Side-chain replacements in a nanobody modelled against RNA polymerase subunit Rpo6

An arginine in a helix of the target lay at the centre of the site, where two loops of the binder formed hydrogen bonds to it. The target was the DNA-directed RNA polymerase subunit Rpo6 from Thermoprotei, and the binder was a 125-residue nanobody (VHH), numbered sequentially along its chain. All structures and changes in binding came from computational prediction, and none was measured.

Target sequence: MAPIYKLRSKKLTRYEYARAVAARALQLALGAPPLIDIEELGLRDPVEIAREEVRRGVVPIIIRRRYASGEEELIPLSEAIIEQN

Starting nanobody: QVQLQESGGGLVQPGGSLRLSCAASGFSIRTYLMGWFRQAPGKEREFVAASNLFRGTTNYADSVKGRFTISTDNAKNTVYLQMNSLNSGDTAVYYCAASYRLNVPPSLLEYYNYWGQGTQVTVSS

Predicted structure:
């Protein structure tokens, strides 16, 4: 069996993005320190901070993507492409 | 609106020096990955140098290490590329680029969201 490196999109779906933001926002609401310079960026709201952290690829979250074939892909958020916001 | 404007290119003799500037507006260079790339005629755009002020790191292509230095002036929101010991292989259009991604490989073009118009550097005897 040869491994197949395919042209798999690193672009997050809107669902994957929303889940990452929600997970991180909860961590922030529970007291996790921000991973970006919120003072420089002018951010206070945990959801807004999480959105920016996810967009910037600094959140240590891995997206587990399952395909209809049964194959799974693990996409570190730092490598994901986020075209929205 | 994000804008990057390069300047400082020109004609220089082998062994000479130039300093390129990249003035940024619409964002703080402190919160972005800032990079320099170059493209010689008939060749693909290639990585030169990058600065990530948030992470405190700099990176250089092997072909320019020891000769080029990336630096910043946060008050002017400007990134510089000091180019020393220039040779004919350094002739290219130099582009400033910015990425909002802070944890990506700095040499990969695909992660840079914003690009300047470029400034020509020509090294000739």
């Amino acid at each position: 069996m040869a491994p197949i490196y395919k042209l798999r999109s690193k672009k997050l779906t809107r669902y994957e993005y929303a889940r990452a933001v929600a997970a991180r926002a909860l961590q922030l609401a529970l007291g996790a320190p921000p991973l970006i310079d919120i003072e420089e960026l002018g951010l206070r709201d945990p959801v807004e901070i999480a959105r920016e952290e996810v967009r910037r690829g600094v959140v240590p979250i891995i997206i587990r993507r399952r395909y209809a074939s049964g194959e799974e892909e693990l996409i570190p958020l730092s490598e994901a492409i986020i075209e929205q916001n | 609106q994000v804008q990057l404007q390069e300047s400082g290119g020109g004609l220089v003799q082998p062994g000479g020096s130039l300093r390129l500037s990249c003035a940024a507006s619409g964002f703080s260079i402190r919160t972005y990955l800032m990079g320099w790339f170059r493209q010689a005629p008939g060749k693909e755009r290639e990585f030169v140098a990058a600065s990530n002020l948030f992470r405190g790191t700099t990176n250089y292509a092997d072909s320019v290490k020891g000769r080029f230095t990336i630096s910043t002036d946060n008050a002017k929101n400007t990134v510089y590329l000091q180019m020393n010991s220039l040779n004919s292989g350094d002739t290219a259009v130099y582009y400033c680029a910015a990425s909002y991604r802070l944890n990506v490989p700095p040499s990969l073009l695909e992660y840079y969201n914003y690009w300047g118009q470029g400034t020509q550097v020509t090294v000739s005897s």

That arginine was R56. In the starting model it made backbone hydrogen bonds with binder T31 in CDR1 and L102 in CDR3. Binder S28 and R30 addressed the target's acidic E40, with R30 also reaching D37, while F54 in CDR2 lay against target L35, I36 and D37. Binder Y100 and R101 hydrogen-bonded to the backbone near the target's C-terminus. Each candidate was made from the best design up to that point, called the reference, and compared with it.

Candidate 1. Y32F in CDR1 with Y100T in CDR3 gave a decrease in predicted binding. Binder Y32 had only grazed target R55 and R56, whereas Y100 had rested against R55 and hydrogen-bonded to the backbone of I82. The candidate could not be placed confidently on the target. Threonine was probably too short to do both jobs of Y100, although the removal of the Y32 hydroxyl may also have mattered.

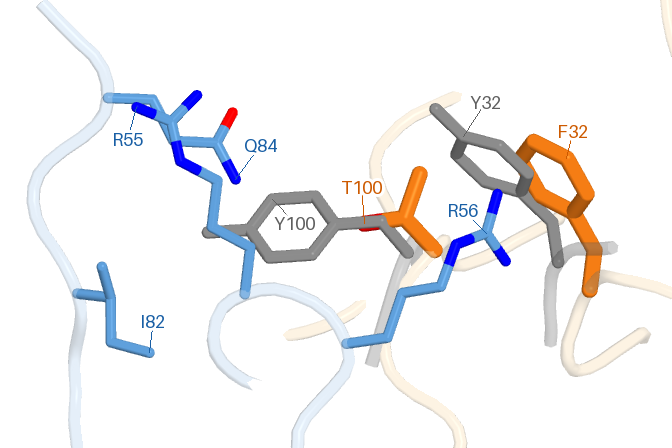
Y100T and Y32F near target R55, R56, I82 and Q84, with old side chains in gray, new ones in orange and target residues in blue. These views use one predicted model apiece and draw its polar contacts as dashes; the discussion ignores those that don't recur across predictions.

Candidate 2. The variant with L102T and Y114P, both in CDR3, underperformed the reference in predicted binding. Binder L102 had shared a backbone hydrogen bond with target R56 and covered V58, while Y114 had no persistent contact. No reliable complex emerged. Threonine offers less nonpolar surface to a valine, and proline restricts the backbone, so either replacement could have been responsible.

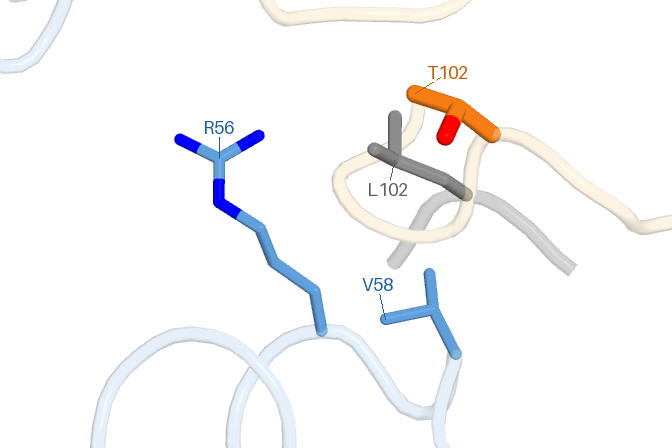
L102T beside target R56 and V58.

Candidate 3. When S28P in CDR1 and F54I in CDR2 were modelled, the complex was destabilized. Binder S28 had hydrogen-bonded to target E40, and F54 had spread across L35, I36 and D37. The new binding geometry was uncertain. Proline cannot donate a hydrogen bond and isoleucine lacks the broad face of a ring, but their effects were not separated.

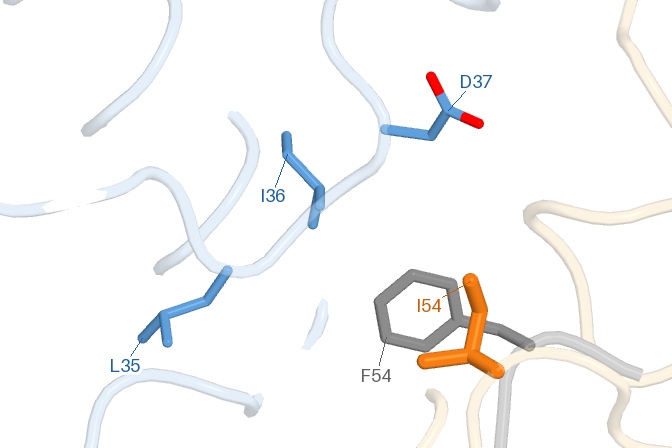
F54I beside target L35, I36 and D37.

Candidate 4. With F54V and Y100N installed, the nanobody was predicted to be an inferior binder. The pair removed both the CDR2 ring that met target L35 to D37 and the CDR3 ring that met R55, and the model did not settle on a position for the binder. The smaller side chains plausibly left both surfaces poorly covered.

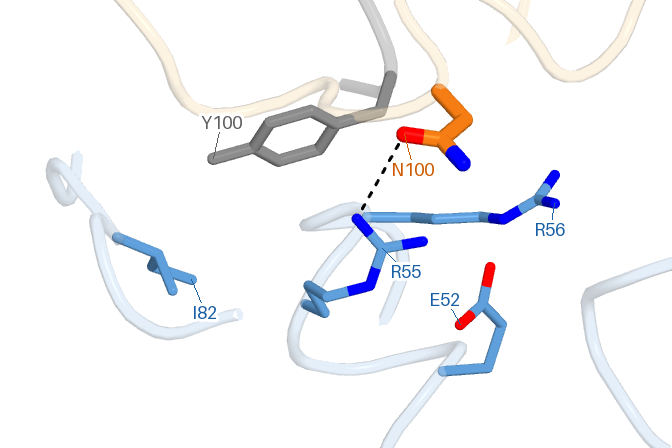
Y100N among target E52, R55, R56 and I82.

Candidate 5. Y100K alone counted as a loss for predicted binding. The tyrosine's contacts with target R55 and the I82 backbone gave way to a complex too uncertain to interpret. Lysine is long and can donate hydrogen bonds, but it would have put a flexible, positively charged chain near R55 and R56. Charge repulsion, loss of the ring, or both were likely causes.

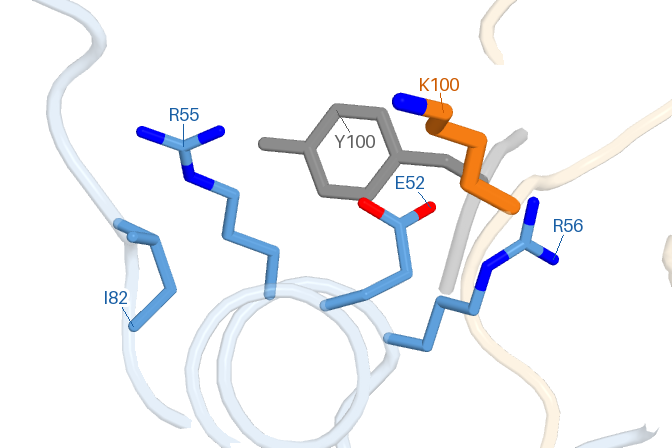
Y100K among target E52, R55, R56 and I82.

Candidate 6. When F54W was introduced into CDR2, predicted binding improved. Phenylalanine had made only packing contacts, with target L35, I36 and D37. Tryptophan instead hydrogen-bonded to the L35 backbone and lay against V58. Its indole combines a large nonpolar face with an NH donor, which appeared to suit a patch where exposed backbone adjoined hydrophobic side chains. This candidate became the reference.

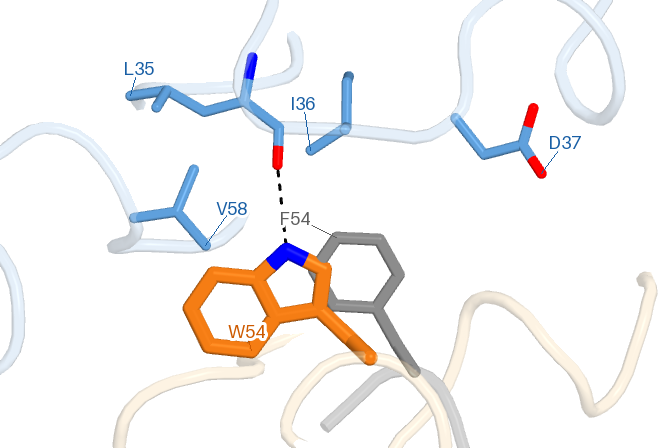
F54W with target L35, I36, D37 and V58.

Candidate 7. W54M in CDR2 with N103Q in CDR3 lowered the computed binding. Methionine touched target I36 and D37 but kept neither the L35 hydrogen bond nor the V58 contact of tryptophan. Binder residue 103 met target S78 both before and after. The contacts therefore pointed to position 54, where methionine had no side-chain donor, although N103Q was not tested separately.

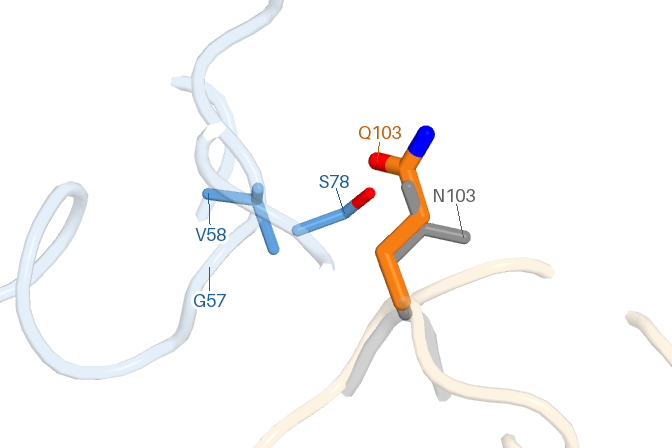
N103Q near target G57, V58 and S78.

Candidate 8. The variant carrying S28K and T31Y in CDR1 fell far short of the reference in predicted binding. Binder S28 had hydrogen-bonded to target E40, and T31 had fitted against E40 and L41 while making a backbone hydrogen bond with R56. No trustworthy arrangement was found for the candidate. Lysine might have been expected to complement E40, but any such benefit was not evident, perhaps because tyrosine crowded the space around position 31.

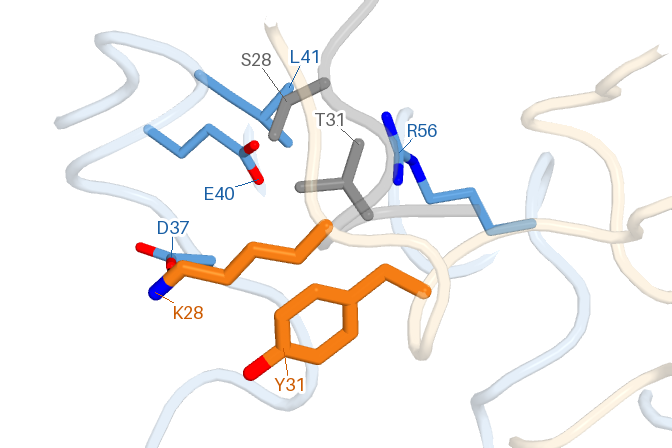
T31Y and S28K near target D37, E40, L41 and R56.

Candidate 9. When T31W was modelled alone, the complex was strongly destabilized. The binder again lacked a well-defined placement, so the threonine's contacts with target E40, L41 and R56 had no clear counterpart. This single replacement supported the inference that position 31 had little spare room, and that a bulky ring there kept CDR1 from approaching R56.

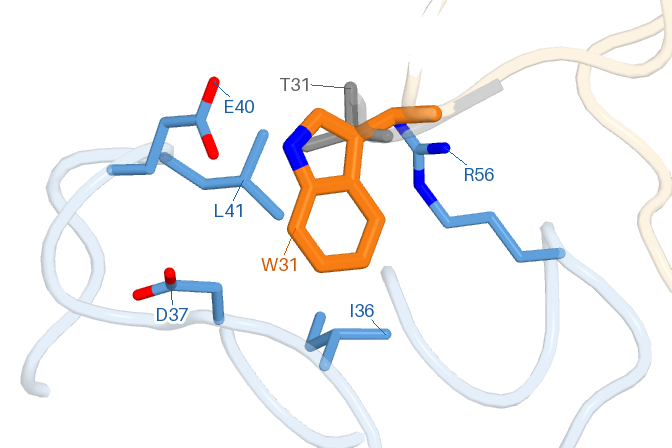
T31W among target I36, D37, E40, L41 and R56.

Candidate 10. With S28D in CDR1, the nanobody was expected to bind less well. The serine's hydrogen bond to target E40 was exchanged for a close approach of two negative charges, and binder R30 lost its salt bridge with target D37. Repulsion between the carboxylates probably shifted the loop on this acidic edge of the site.

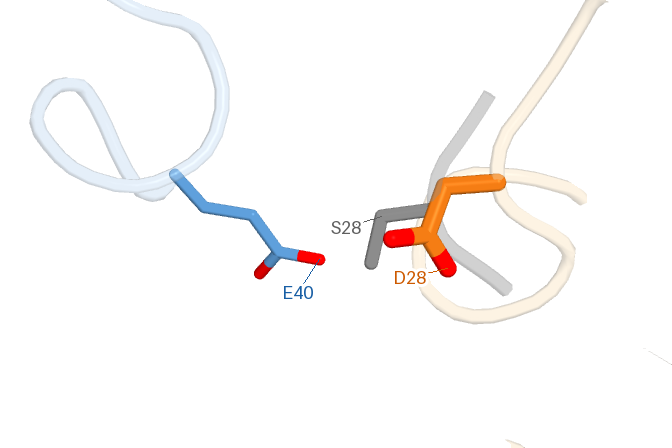
S28D beside target E40.

Candidate 11. Y100H with R101Q in CDR3 was a large gain for predicted binding. Binder Y100 had been leaning on target R55 and R56, whereas histidine hydrogen-bonded to the backbones of R55 and I82 and to Q84, while packing against R55 and Q84. At position 101, arginine's hydrogen bonds to the S78 and A80 backbones became glutamine's bonds to the A80 and I82 backbones, with added packing against I82.

Elsewhere, binder Y32 gained a hydrogen bond to target Q84, and binder E110 and Y111 engaged target K10 through a salt bridge and a hydrogen bond, respectively. Binder S28 lost its packing against E40. Compact side chains able to both donate and accept hydrogen bonds seemed to let CDR3 settle along the target's C-terminal segment, and removing a positive charge near R56 may have helped. Neither replacement could be credited alone, and both were carried forward.

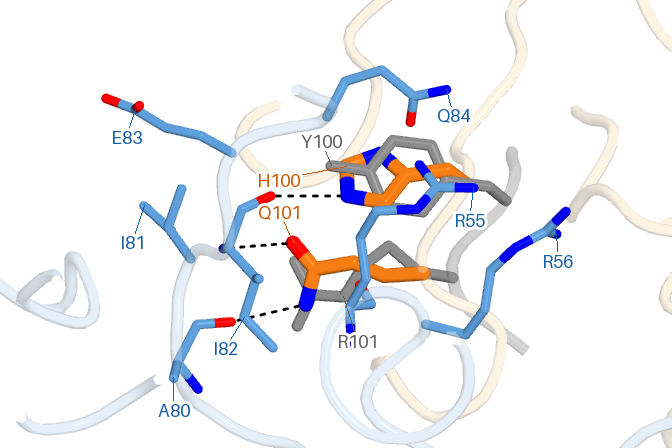
R101Q and Y100H with target R55, R56 and the segment from A80 to Q84.

Candidate 12. When E110D and Y111D were introduced into CDR3, predicted binding declined sharply. Binder E110 had formed a salt bridge with target K10, and Y111 had hydrogen-bonded to K10 and the E79 backbone while lying against E79 and I81. Neither aspartate kept a stable contact, and renewed packing of binder S28 against target E40 did not compensate. Negative charge was evidently not enough to hold K10, probably because aspartate lacked the reach of glutamate and the surface of tyrosine.

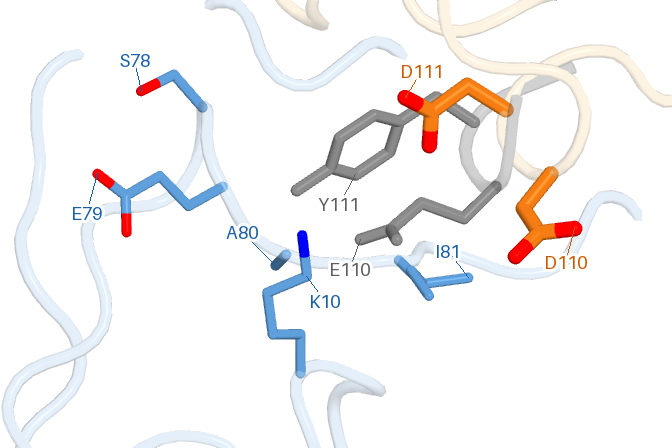
Y111D and E110D near target K10, E79 and I81.

Candidate 13. L53K in CDR2 with P105D in CDR3 produced an increase in predicted binding. Binder position 53 had no lasting contact with the target as either residue, and aspartate gave up the proline's faint contact with target S78. The contacts did not explain the gain, though an indirect effect on loop shape or electrostatics was possible. Both replacements entered the reference.

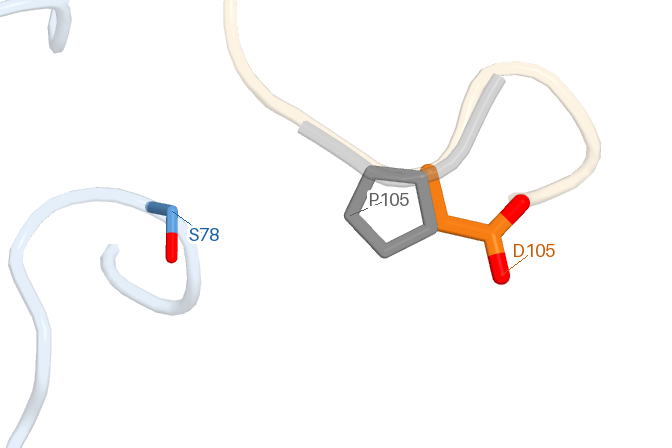
P105D near target S78.

Candidate 14. The variant with N103F and Y114H in CDR3 trailed the reference in computed binding. Binder N103 had only skimmed target R56 to V58 and S78. Phenylalanine sat against V58, but binder W54 lost both that residue and its L35 hydrogen bond, moving to I36 and D37, which suggested that the rings competed for space. H114 did not keep the tyrosine's contact with target Q84, and binder Y32 lost its hydrogen bond there. A new hydrogen bond from binder T31 to target R56 did not offset these losses, to which either replacement may have contributed.

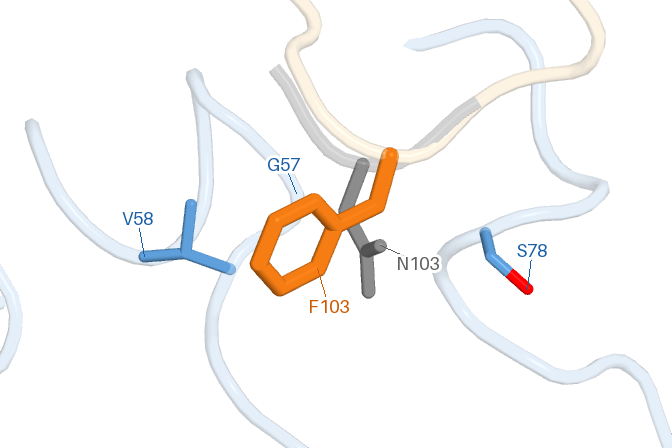
N103F near target G57, V58 and S78.

Candidate 15. Modelling Y32K in CDR1 yielded a less stable complex. Tyrosine had lain against target R56 and hydrogen-bonded to Q84, whereas lysine brought a positive charge close to R55. Binder T31 also lost its backbone hydrogen bond with R56, and H100 lost its hold on Q84. The missing ring and the repulsion thus appeared to disturb neighbouring residues in both loops.

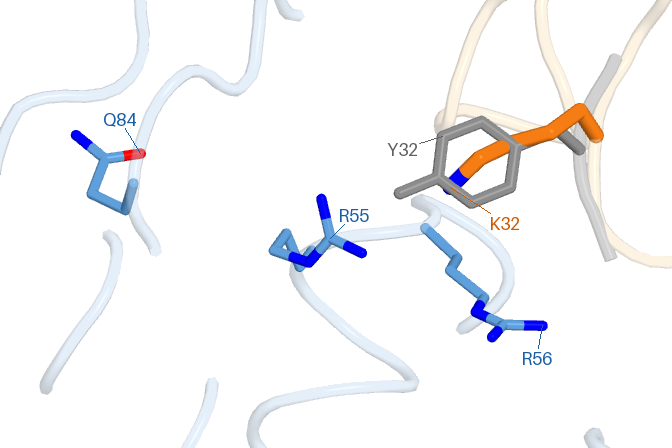
Y32K with target R55, R56 and Q84.

Candidate 16. With S28N installed in CDR1, the nanobody was predicted to be a roughly equivalent binder. Serine by now only brushed target E40, and asparagine formed a hydrogen bond to it. A bond at the edge of the interface may have gained little over the bonds to water that it displaced. The reference kept S28.

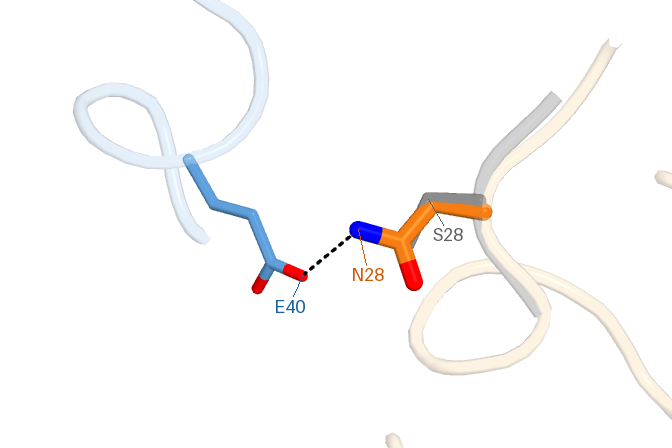
S28N beside target E40.

Candidate 17. Y32R in CDR1 was a setback for predicted binding. In place of the tyrosine's packing against target R56 and hydrogen bond to Q84, arginine put like charge near both R55 and R56. Binder H100 and Y114 lost their contacts with Q84 as well. As with lysine, a cation seemed poorly suited to this basic patch, even one with a flat group rich in donors.

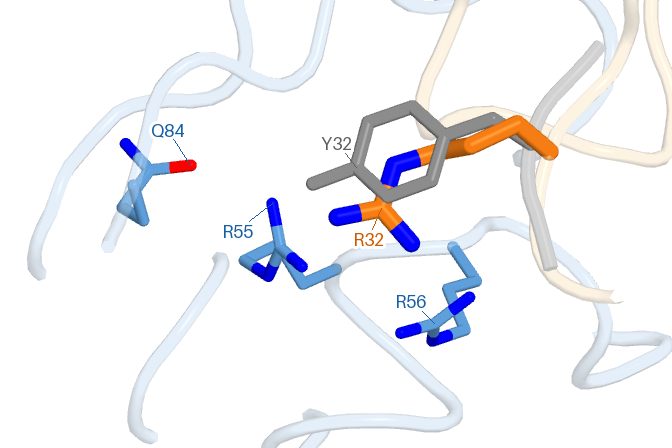
Y32R with target R55, R56 and Q84.

Candidate 18. When Q101I was introduced into CDR3, predicted binding dropped steeply. Glutamine had hydrogen-bonded to the backbones of target A80 and I82, while isoleucine made only marginal contact with R55 and R56. Binder H100 lost its hydrogen bonds to I82 and Q84, and Y32 lost its bond to Q84. Regained contacts of binder S28 with target E40 and binder R30 with target D37 did not make up the difference. The glutamine amide therefore appeared to anchor the target's C-terminal segment for its neighbours.

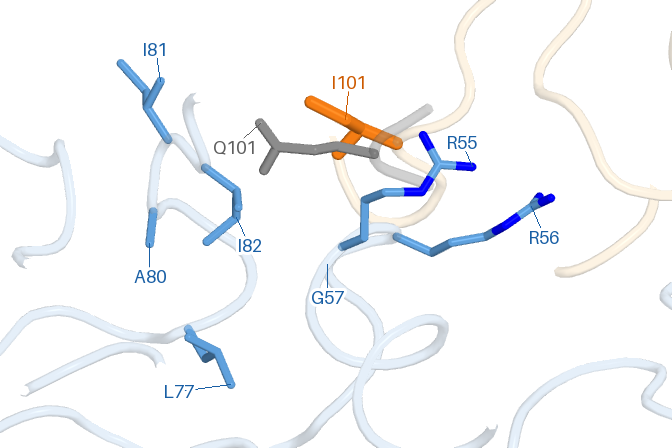
Q101I near target R55, R56, A80, I81 and I82.

The best design overall was candidate 13, which carried L53K, F54W, Y100H, R101Q and P105D. Its predicted binding was far better than that of the starting nanobody, and its interface was modelled with confidence.

Final nanobody: QVQLQESGGGLVQPGGSLRLSCAASGFSIRTYLMGWFRQAPGKEREFVAASNKWRGTTNYADSVKGRFTISTDNAKNTVYLQMNSLNSGDTAVYYCAASHQLNVDPSLLEYYNYWGQGTQVTVSS

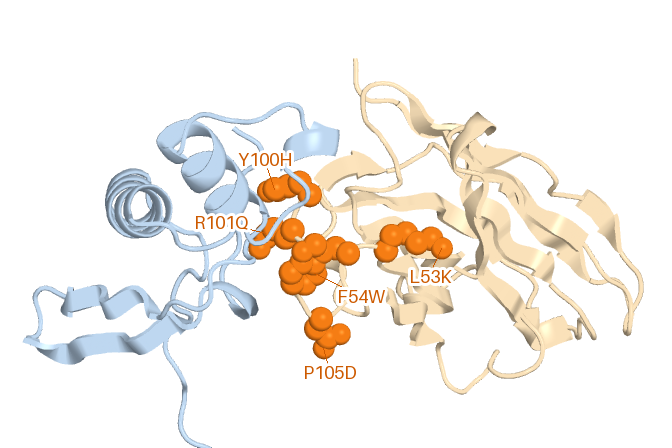
The whole final complex, with the target in pale blue, the binder in pale orange and the side chains that differ from the start as orange spheres.

The predictions favored a binder that joined the target's R55 and R56 to its C-terminal segment through uncharged, hydrogen-bonding side chains. On the binder, these were a compact polar ring at 100, an amide at 101 and tyrosine at 32. Around this core they favored a small residue at 31 and leucine at 102, both making backbone hydrogen bonds with target R56, and tryptophan at 54 to span the L35 backbone and V58. At the edges, binder R30 paired with target E40, the long E110 and aromatic Y111 reached target K10 and I81, and Y114 rested against Q84. Position 28 accepted serine or asparagine, and K53 and D105 were favored as a pair without an evident structural reason.

The predictions disfavored positive charge at binder positions 32 and 100, negative charge at 28, a bulky ring at 31 and a nonpolar side chain at 101. On the less direct evidence of paired replacements, they also disfavored aliphatic residues at 54, a ring at 103 that competed with W54, and short acidic side chains at 110 and 111.